Mutations in a minibinder designed against YdeE

The target was YdeE, a putative transcriptional regulator from Paenibacillaceae.

Target sequence: MNSGAGDKMVSLDSFKLIGIDVRTTNQAEVSGQGKIGELWGRFWSADVQGALAKAAQEGDARVYGCYTDYENGAAGEYTILIGRMAGQAEDVPIGLTTVHVPAAKYAVFTTRRGPFGEVVHEAWQRIWEWASSSSEWERTYTGDFELYDERSADPENAVVDIYIAVK

Starting minibinder sequence: MSEEEREEVRALKEIKRKIERGEALTPRENKALREILEKYMDEAPEPAREDAKKIARWLEYPGPGLPARPEYKEMFLTVIREAIKVVER

Co-folded model of the target and the binder:
């Protein structure tokens, strides 16, 4: 059976993420000129983790890979921020940036359990097939995100939810 | 050692140094490490052989920055040290 539709629909109020970002394209990412892998490496550096310990929401260890500022939907440039829910402090530490994700309805795609990069890649392929064929829902490109929680702690046996903003 | 093997050892040593410093690997470095591990590490003793397979899988779809994560750093370094031994033998 075709599984290109999202597993469920949720609505979320707006929220703010804090982290580090880069501007890229899907073409760059598949051609060996990608920037997302290096961004993840920077994310785990002591400097970034130390800054996040002060500025991110206490008690919320979840990590977001958040796609925003799309130039031409999936075909053009976009910004990816890797970060956490922003805390209450108004100061943004040097080296970090924030993104505001507006209130939206989401189609949520859950990966199969498996090796981290493989399962996220496969789920994005399902999302793109669904987006190209769906007449019921339309992507808004207002902010899409991968949510990394306890289920993704083991990189060999990860489950990740991917939230795709729709209308 | 062939010139190719010398280049592979040089790449491994540079990647090892970057990981020791907590620096991110470039896409080229990820690809090179993955290819070297796939080429040589079937001959490595355990646990390095199995760990090399995990690392190669993780590097195929770069995303989570695992070499820079503290809990995986020593695993990467141990596998790389063993890979250097295998290539140099």
């Amino acid at each position: 059976m075709n599984s290109g539709a999202g597993d469920k629909m949720v609505s979320l109020d707006s929220f703010k993420l804090i982290g580090i970002d880069v501007r890229t394209t899907n073409q760059a990412e598949v051609s060996g000129q990608g920037k997302i892998g290096e961004l993840w490496g920077r994310f785990w550096s002591a400097d970034v983790q130390g800054a996040l310990a002060k500025a991110a929401q206490e008690g919320d260890a979840r990590v977001y890979g958040c796609y925003t500022d799309y130039e031409n939907g999936a075909a053009g440039e976009y910004t990816i921020l890797i970060g956490r829910m922003a805390g209450q402090a108004e100061d943004v530490p040097i080296g970090l940036t924030t993104v505001h994700v507006p209130a939206a309805k989401y189609a949520v795609f859950t990966t199969r359990r498996g090796p981290f990069g493989e399962v996220v890649h496969e789920a994005w392929q399902r999302i793109w097939e669904w987006a190209s064929s769906s007449s019921e829902w339309e992507r808004t490109y207002t902010g899409d995100f991968e949510l990394y929680d306890e289920r993704s702690a083991d990189p060999e046996n990860a489950v990740v939810d991917i939230y795709i903003a729709v209308k | 050692m062939s010139e190719e093997e010398r280049e592979e050892v040089r790449a491994l040593k540079e990647i090892k140094r970057k990981i020791e410093r907590g620096e991110a690997l470039t896409p080229r470095e990820n690809k090179a490490l993955r290819e070297i591990l796939e080429k040589y590490m079937d001959e490595a003793p355990e646990p390095a052989r199995e760990d090399a397979k995990k690392i190669a899988r993780w590097l195929e779809y770069p995303g989570p920055g695992l070499p820079a994560r503290p809990e995986y750093k020593e695993m990467f370094l141990t596998v790389i040290r063993e890979a250097i031994k295998v290539v140099e033998r």

Every structure and effect described here was predicted by a structural model, and none was verified by experiment.

The first mutant changed the binder's tyrosine 72 to valine, and incorporating it was predicted to reduce affinity. Tyr72 sat in a loop and rested against the target's Pro155, whereas the valine mutant could not be placed on the target with confidence. Aromatic rings often stack well on proline, and valine was probably too short to do the same job. The starting design remained the parent, the sequence on which the next mutation was made.

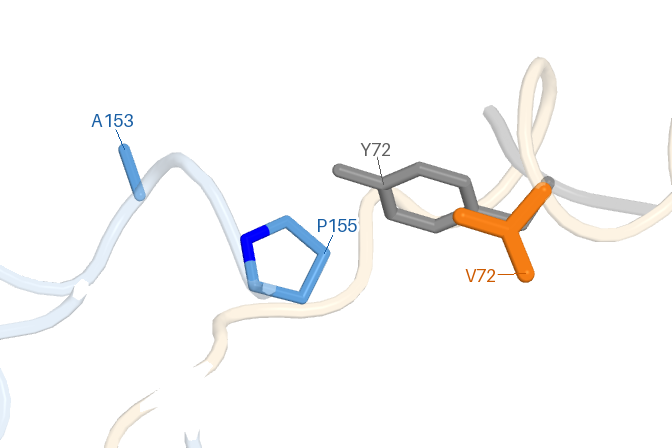
Tyrosine 72 to valine, overlaid on the parent's pose, with the old side chain in gray, the new one in orange and the target's Ala153 and Pro155 in blue. Each close-up shows one of several predicted models, with close polar atoms joined by dashes; a bond that most other predictions lack is treated as absent in the text.

The tryptophan 58 to phenylalanine mutant showed reduced predicted binding. From the binder's third helix, Trp58 lay against the target's Pro155 and Glu156 and made a hydrogen bond to that glutamate. With phenylalanine, no reliable arrangement of the complex emerged. Its smaller ring lacks tryptophan's hydrogen bond donor, and either difference could have mattered.

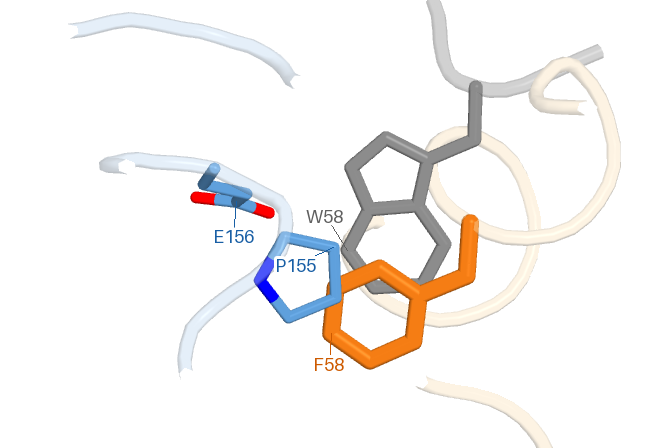
Tryptophan 58 to phenylalanine, beside the target's Pro155 and Glu156.

Proline 64 to methionine was worth a look, because it improved modelled binding. In this binder loop, both residues touched the target's Phe116 and made a backbone hydrogen bond to its Trp44, so the contacts alone did not explain the gain. A longer, flexible, nonpolar side chain may simply have fitted this aromatic patch better. This mutant became the parent.

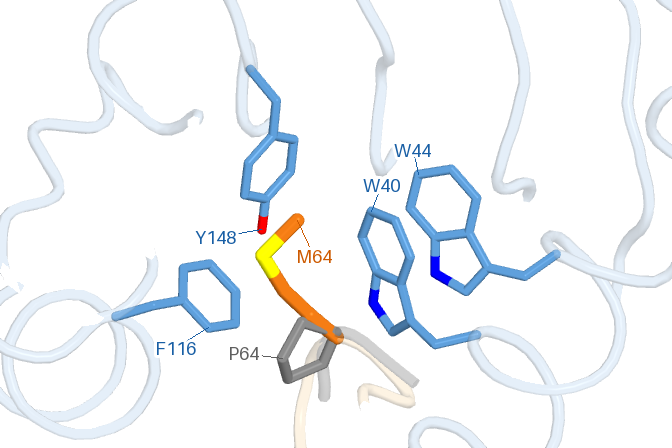
Proline 64 to methionine, among the target's Trp40, Trp44, Phe116 and Tyr148.

Changing proline 62 to glycine, in the same loop, was predicted to boost affinity. Either residue only grazed the target's Gly37, and the differences appeared elsewhere. The binder's Met64 now reached the target's Tyr148, and the binder's Leu66 met the target's Phe116. Meanwhile, binder Pro27 left target Gly32, and binder Gly63 lost its backbone hydrogen bond to target Trp40. Trading a rigid residue for a flexible one perhaps let the loop settle differently. The mutation was carried forward.

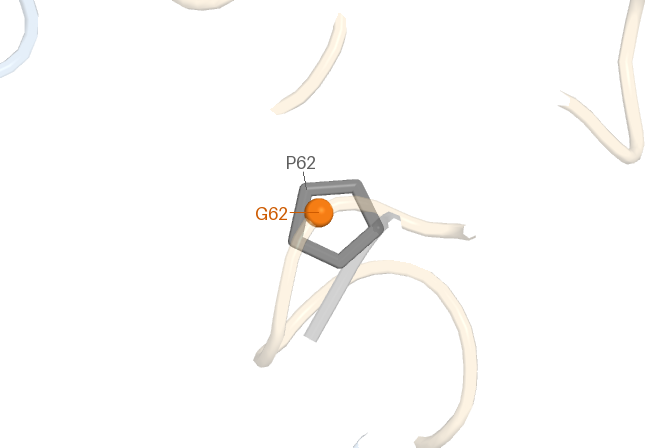
Proline 62 to glycine, with no target residue near enough to be drawn.

The tyrosine 61 to asparagine mutant showed greatly reduced binding in the model. Tyr61, a binder loop residue, had lain across Gly117, Glu118 and His121 on a target helix, and without it the binder's position became uncertain. Glycine leaves an open spot on a helix that a broad ring can cover, which a small, polar asparagine presumably could not do. The parent kept its tyrosine.

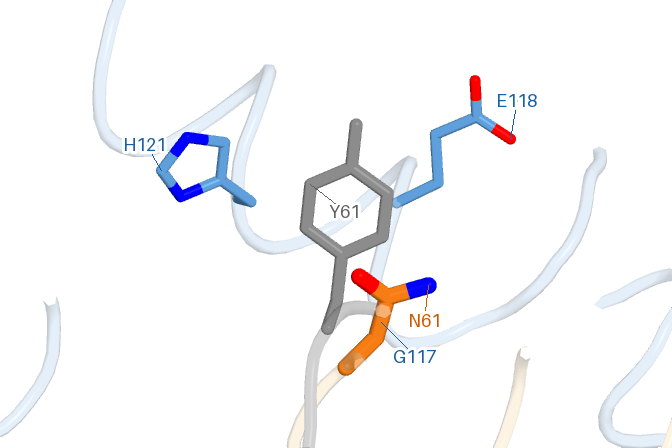
Tyrosine 61 to asparagine, with the target's Gly117, Glu118 and His121.

Methionine 64 to phenylalanine deserved attention, because it impaired predicted binding. The ring retained methionine's contacts with the target's Trp40, Phe116 and Tyr148, along with the backbone hydrogen bond to Trp44, and it added the target's Gly117 and Val120. However, the binder's Leu66 came away from Phe116. Touching more of the target was no guarantee of a better design, and the site may have preferred a chain that could bend over either a proline or a phenylalanine ring. Methionine stayed.

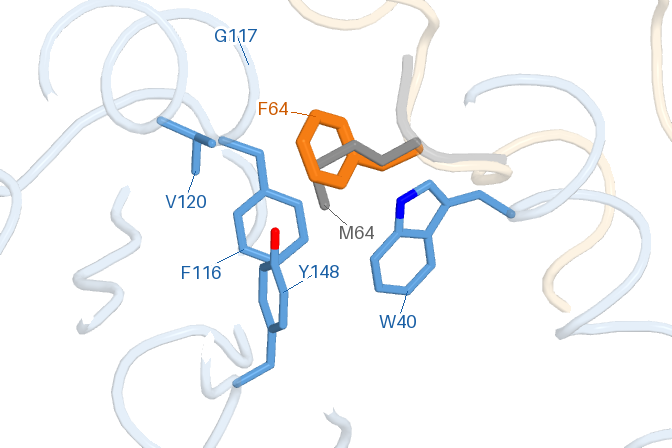
Methionine 64 to phenylalanine, among the target's Trp40, Phe116, Gly117, Val120 and Tyr148.

Incorporating tryptophan 58 to phenylalanine, this time in the parent carrying Gly62 and Met64, was predicted to reduce affinity sharply. Trp58 still rested on the target's Pro155 and hydrogen bonded to its Glu156, and once again the phenylalanine mutant gave no trustworthy complex. The changes in the neighboring loop had apparently not made the tryptophan dispensable.

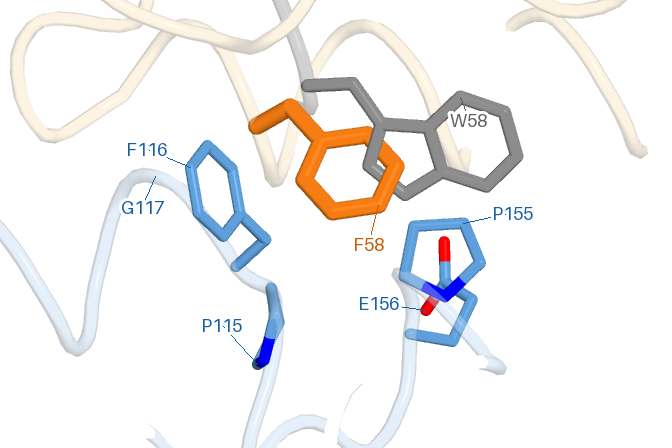
Tryptophan 58 to phenylalanine, with the target's Pro115, Phe116, Gly117, Pro155 and Glu156.

The tryptophan 58 to glutamine mutant showed much weaker computed binding. The model could not settle on how it bound, so nothing dependable replaced the contacts with the target's Pro155 and Glu156. Glutamine can donate a hydrogen bond but has no ring, while phenylalanine had offered a ring with no donor. Neither feature seemed sufficient alone, and Trp58 was retained.

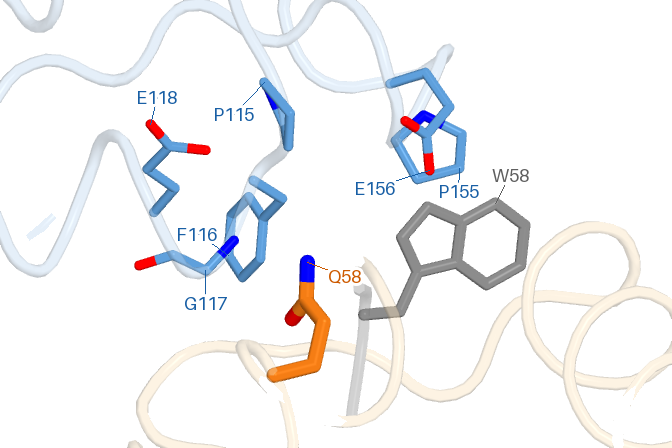
Tryptophan 58 to glutamine, with the target's Pro115, Phe116, Gly117, Glu118, Pro155 and Glu156.

Proline 27 to tryptophan merited a look, because it weakened modelled binding. In the parent, Pro27 sat in the binder's second helix against the target's Glu38, whereas tryptophan leaned on Gly32 in a target loop. The bulky ring may have been a poor exchange for a compact residue at this spot, although the contacts gave no firm reason. The mutation was dropped.

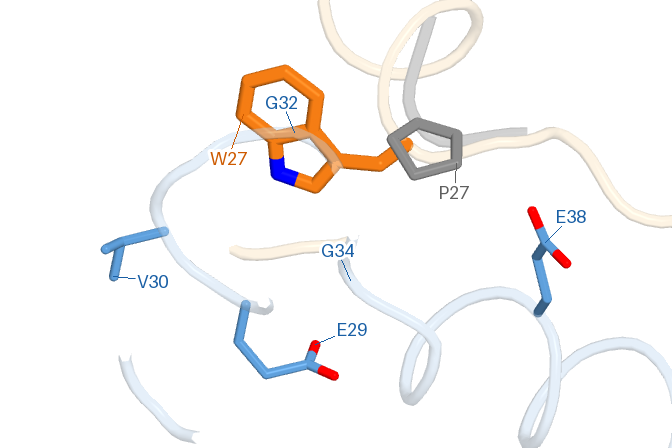
Proline 27 to tryptophan, near the target's Glu29, Val30, Gly32, Gly34 and Glu38.

Changing proline 67 to tyrosine was predicted to boost affinity substantially. Pro67, in a binder loop, had made no lasting contact with the target, but tyrosine lay against Gly41 on a target helix. The binder's Ala68 shifted from that glycine to the target's Trp44, binder Ala24 gained target Arg42, and binder Leu66 lost target Phe116. A plausible reading was that the flat ring covered the exposed helix surface at Gly41, though removing proline could also have relaxed the loop. This mutant became the new parent.

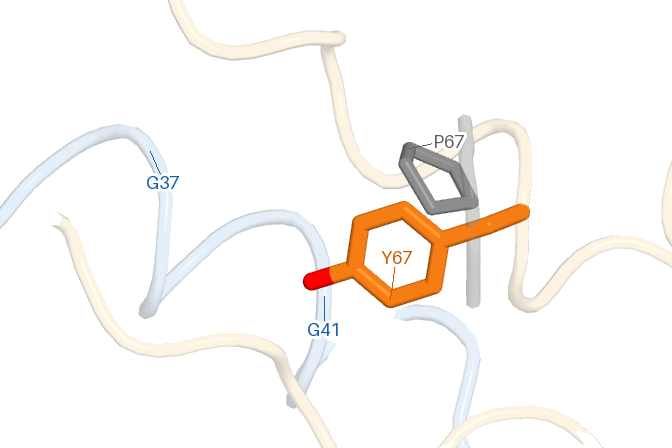
Proline 67 to tyrosine, beside the target's Gly37 and Gly41.

The leucine 25 to glycine mutant showed far poorer predicted binding. The binder's Leu25 had only brushed the target's Glu38, and glycine made no consistent contact, but the effects spread. The binder's Ala24, Tyr67 and Ala68 came off the target's Arg42, Gly41 and Trp44, respectively. Binder Pro27 picked up target Gly32 and Gly34, and binder Leu66 returned to target Phe116. Leucine probably helped hold the binder in shape, and it was kept.

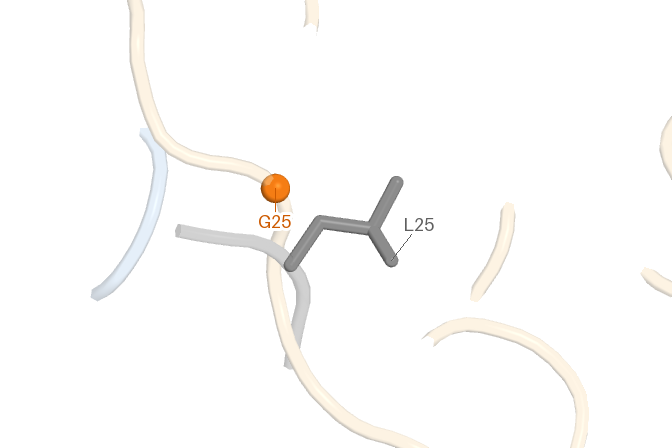
Leucine 25 to glycine, with no target residue close enough to appear.

Glutamate 60 to lysine was worth examining, because it improved computed binding. Glu60, in the loop just after the binder's third helix, had no stable partner on the target, whereas lysine formed a salt bridge with the target's Glu118. The binder's Ala68 also moved from the target's Trp44 back to Gly41. Reversing the charge likely turned an unhelpful acidic neighbor into an attractive one. Lys60 joined the parent.

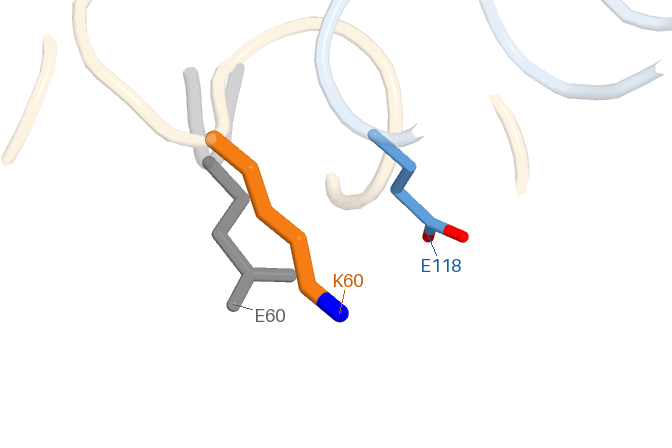
Glutamate 60 to lysine, with the target's Glu118.

Incorporating tryptophan 58 to methionine lowered the expected affinity by a wide margin. Where tryptophan had pressed against the target's Pro155 and Glu156 and hydrogen bonded to the latter, methionine merely skimmed them, and the binder's Ala68 lost the target's Gly41. Taken with phenylalanine and glutamine, this suggested that the site favored tryptophan's combination of a broad face and a donor. The parent was unchanged.

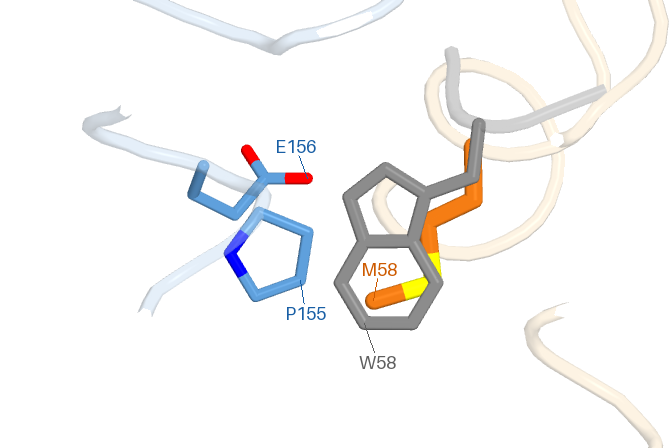
Tryptophan 58 to methionine, beside the target's Pro155 and Glu156.

The arginine 57 to tyrosine mutant showed severely reduced binding in the prediction. Arg57, on the binder's third helix, had formed a salt bridge with the target's Glu156. Tyrosine instead touched the target's Pro115 and hydrogen bonded to its Glu118, while binder Ala68 left target Gly41. These new contacts apparently could not repay the loss of a positive charge facing an acidic surface, so arginine stayed.

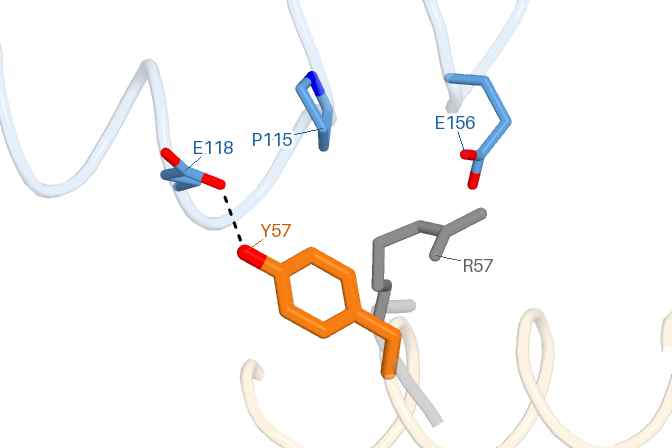
Arginine 57 to tyrosine, with the target's Pro115, Glu118 and Glu156.

Glycine 63 to serine was of interest, because it greatly impaired modelled binding. In the binder's loop, Gly63 had lightly touched the target's Gly37 and Trp40, whereas serine just reached its Phe116. Binder Leu66 gained a contact with that phenylalanine, and binder Ala68 lost target Gly41. Such modest changes hardly explained so large a penalty. The loop may have needed a backbone conformation or a close approach that glycine allows, and serine was not kept.

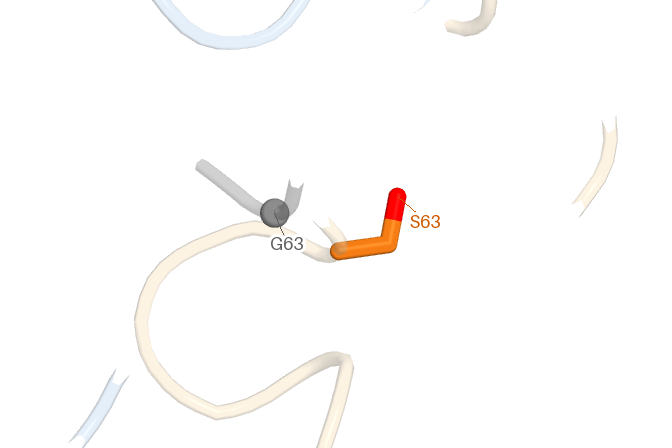
Glycine 63 to serine, with no target residue within drawing distance.

Changing glycine 62 to leucine was predicted to cut affinity steeply. The binder's Gly62 had only grazed the target's Gly37, while leucine made a fuller contact with its Ile36, so lost packing did not account for the result. Glycine had now fared better here than both proline and leucine, which pointed to a need for flexibility or small size. It remained in the parent.

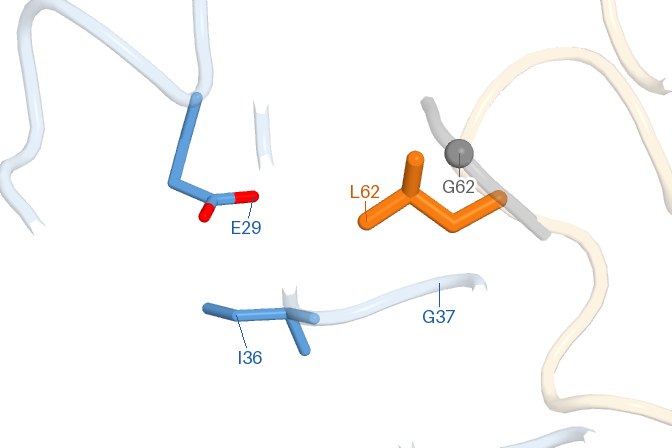
Glycine 62 to leucine, near the target's Glu29, Ile36 and Gly37.

The glycine 63 to isoleucine mutant showed much lower predicted binding. Glycine's light contacts with the target's Gly37 and Trp40 gave way to nothing persistent, and the binder's Lys54 and Ala68 parted from the target's Glu156 and Gly41, respectively. Since both small, polar serine and branched, nonpolar isoleucine were costly, the trouble may have been having a side chain here at all. The mutation was set aside.

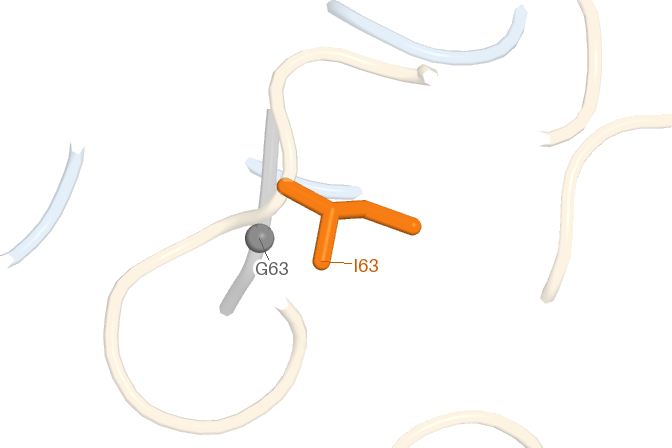
Glycine 63 to isoleucine, with no target residue near enough to be shown.

The best design overall thus carried glutamate 60 to lysine, proline 62 to glycine, proline 64 to methionine and proline 67 to tyrosine. It was predicted to bind far better than the starting design, and its interface was modelled with confidence.

Final minibinder sequence: MSEEEREEVRALKEIKRKIERGEALTPRENKALREILEKYMDEAPEPAREDAKKIARWLKYGGMGLYARPEYKEMFLTVIREAIKVVER

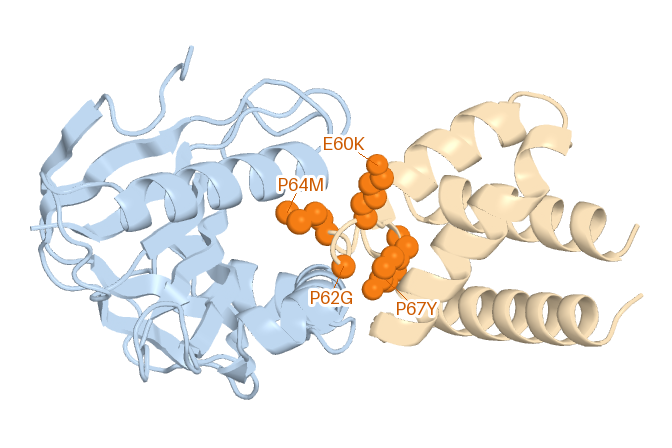
The whole final complex, with the target in pale blue, the binder in pale orange and the side chains that differ from the start as orange spheres.

The predictions favored an interface carried largely by the binder's third helix and the loop after it. At the target's Pro155 and Glu156, they favored the binder's Trp58, with its broad ring and hydrogen bond donor, accompanied by the aromatic Tyr72. They favored positive charges opposite the target's glutamates, with binder Arg57 facing Glu156 and binder Lys60 facing Glu118. Where the target's helices presented Gly117 and Gly41, they preferred the flat rings of the binder's Tyr61 and Tyr67. Among the target's Trp40, Phe116 and Tyr148, they preferred the binder's flexible, nonpolar Met64 to proline or phenylalanine.

The predictions also favored keeping the binder's Gly62, Gly63 and Leu25, which scarcely met the target but probably helped position the residues that did. What they counted against a binder was shrinking its key aromatic side chains, giving up the charge at position 57, putting a bulky tryptophan at position 27, or stiffening and crowding the glycine pair in the loop.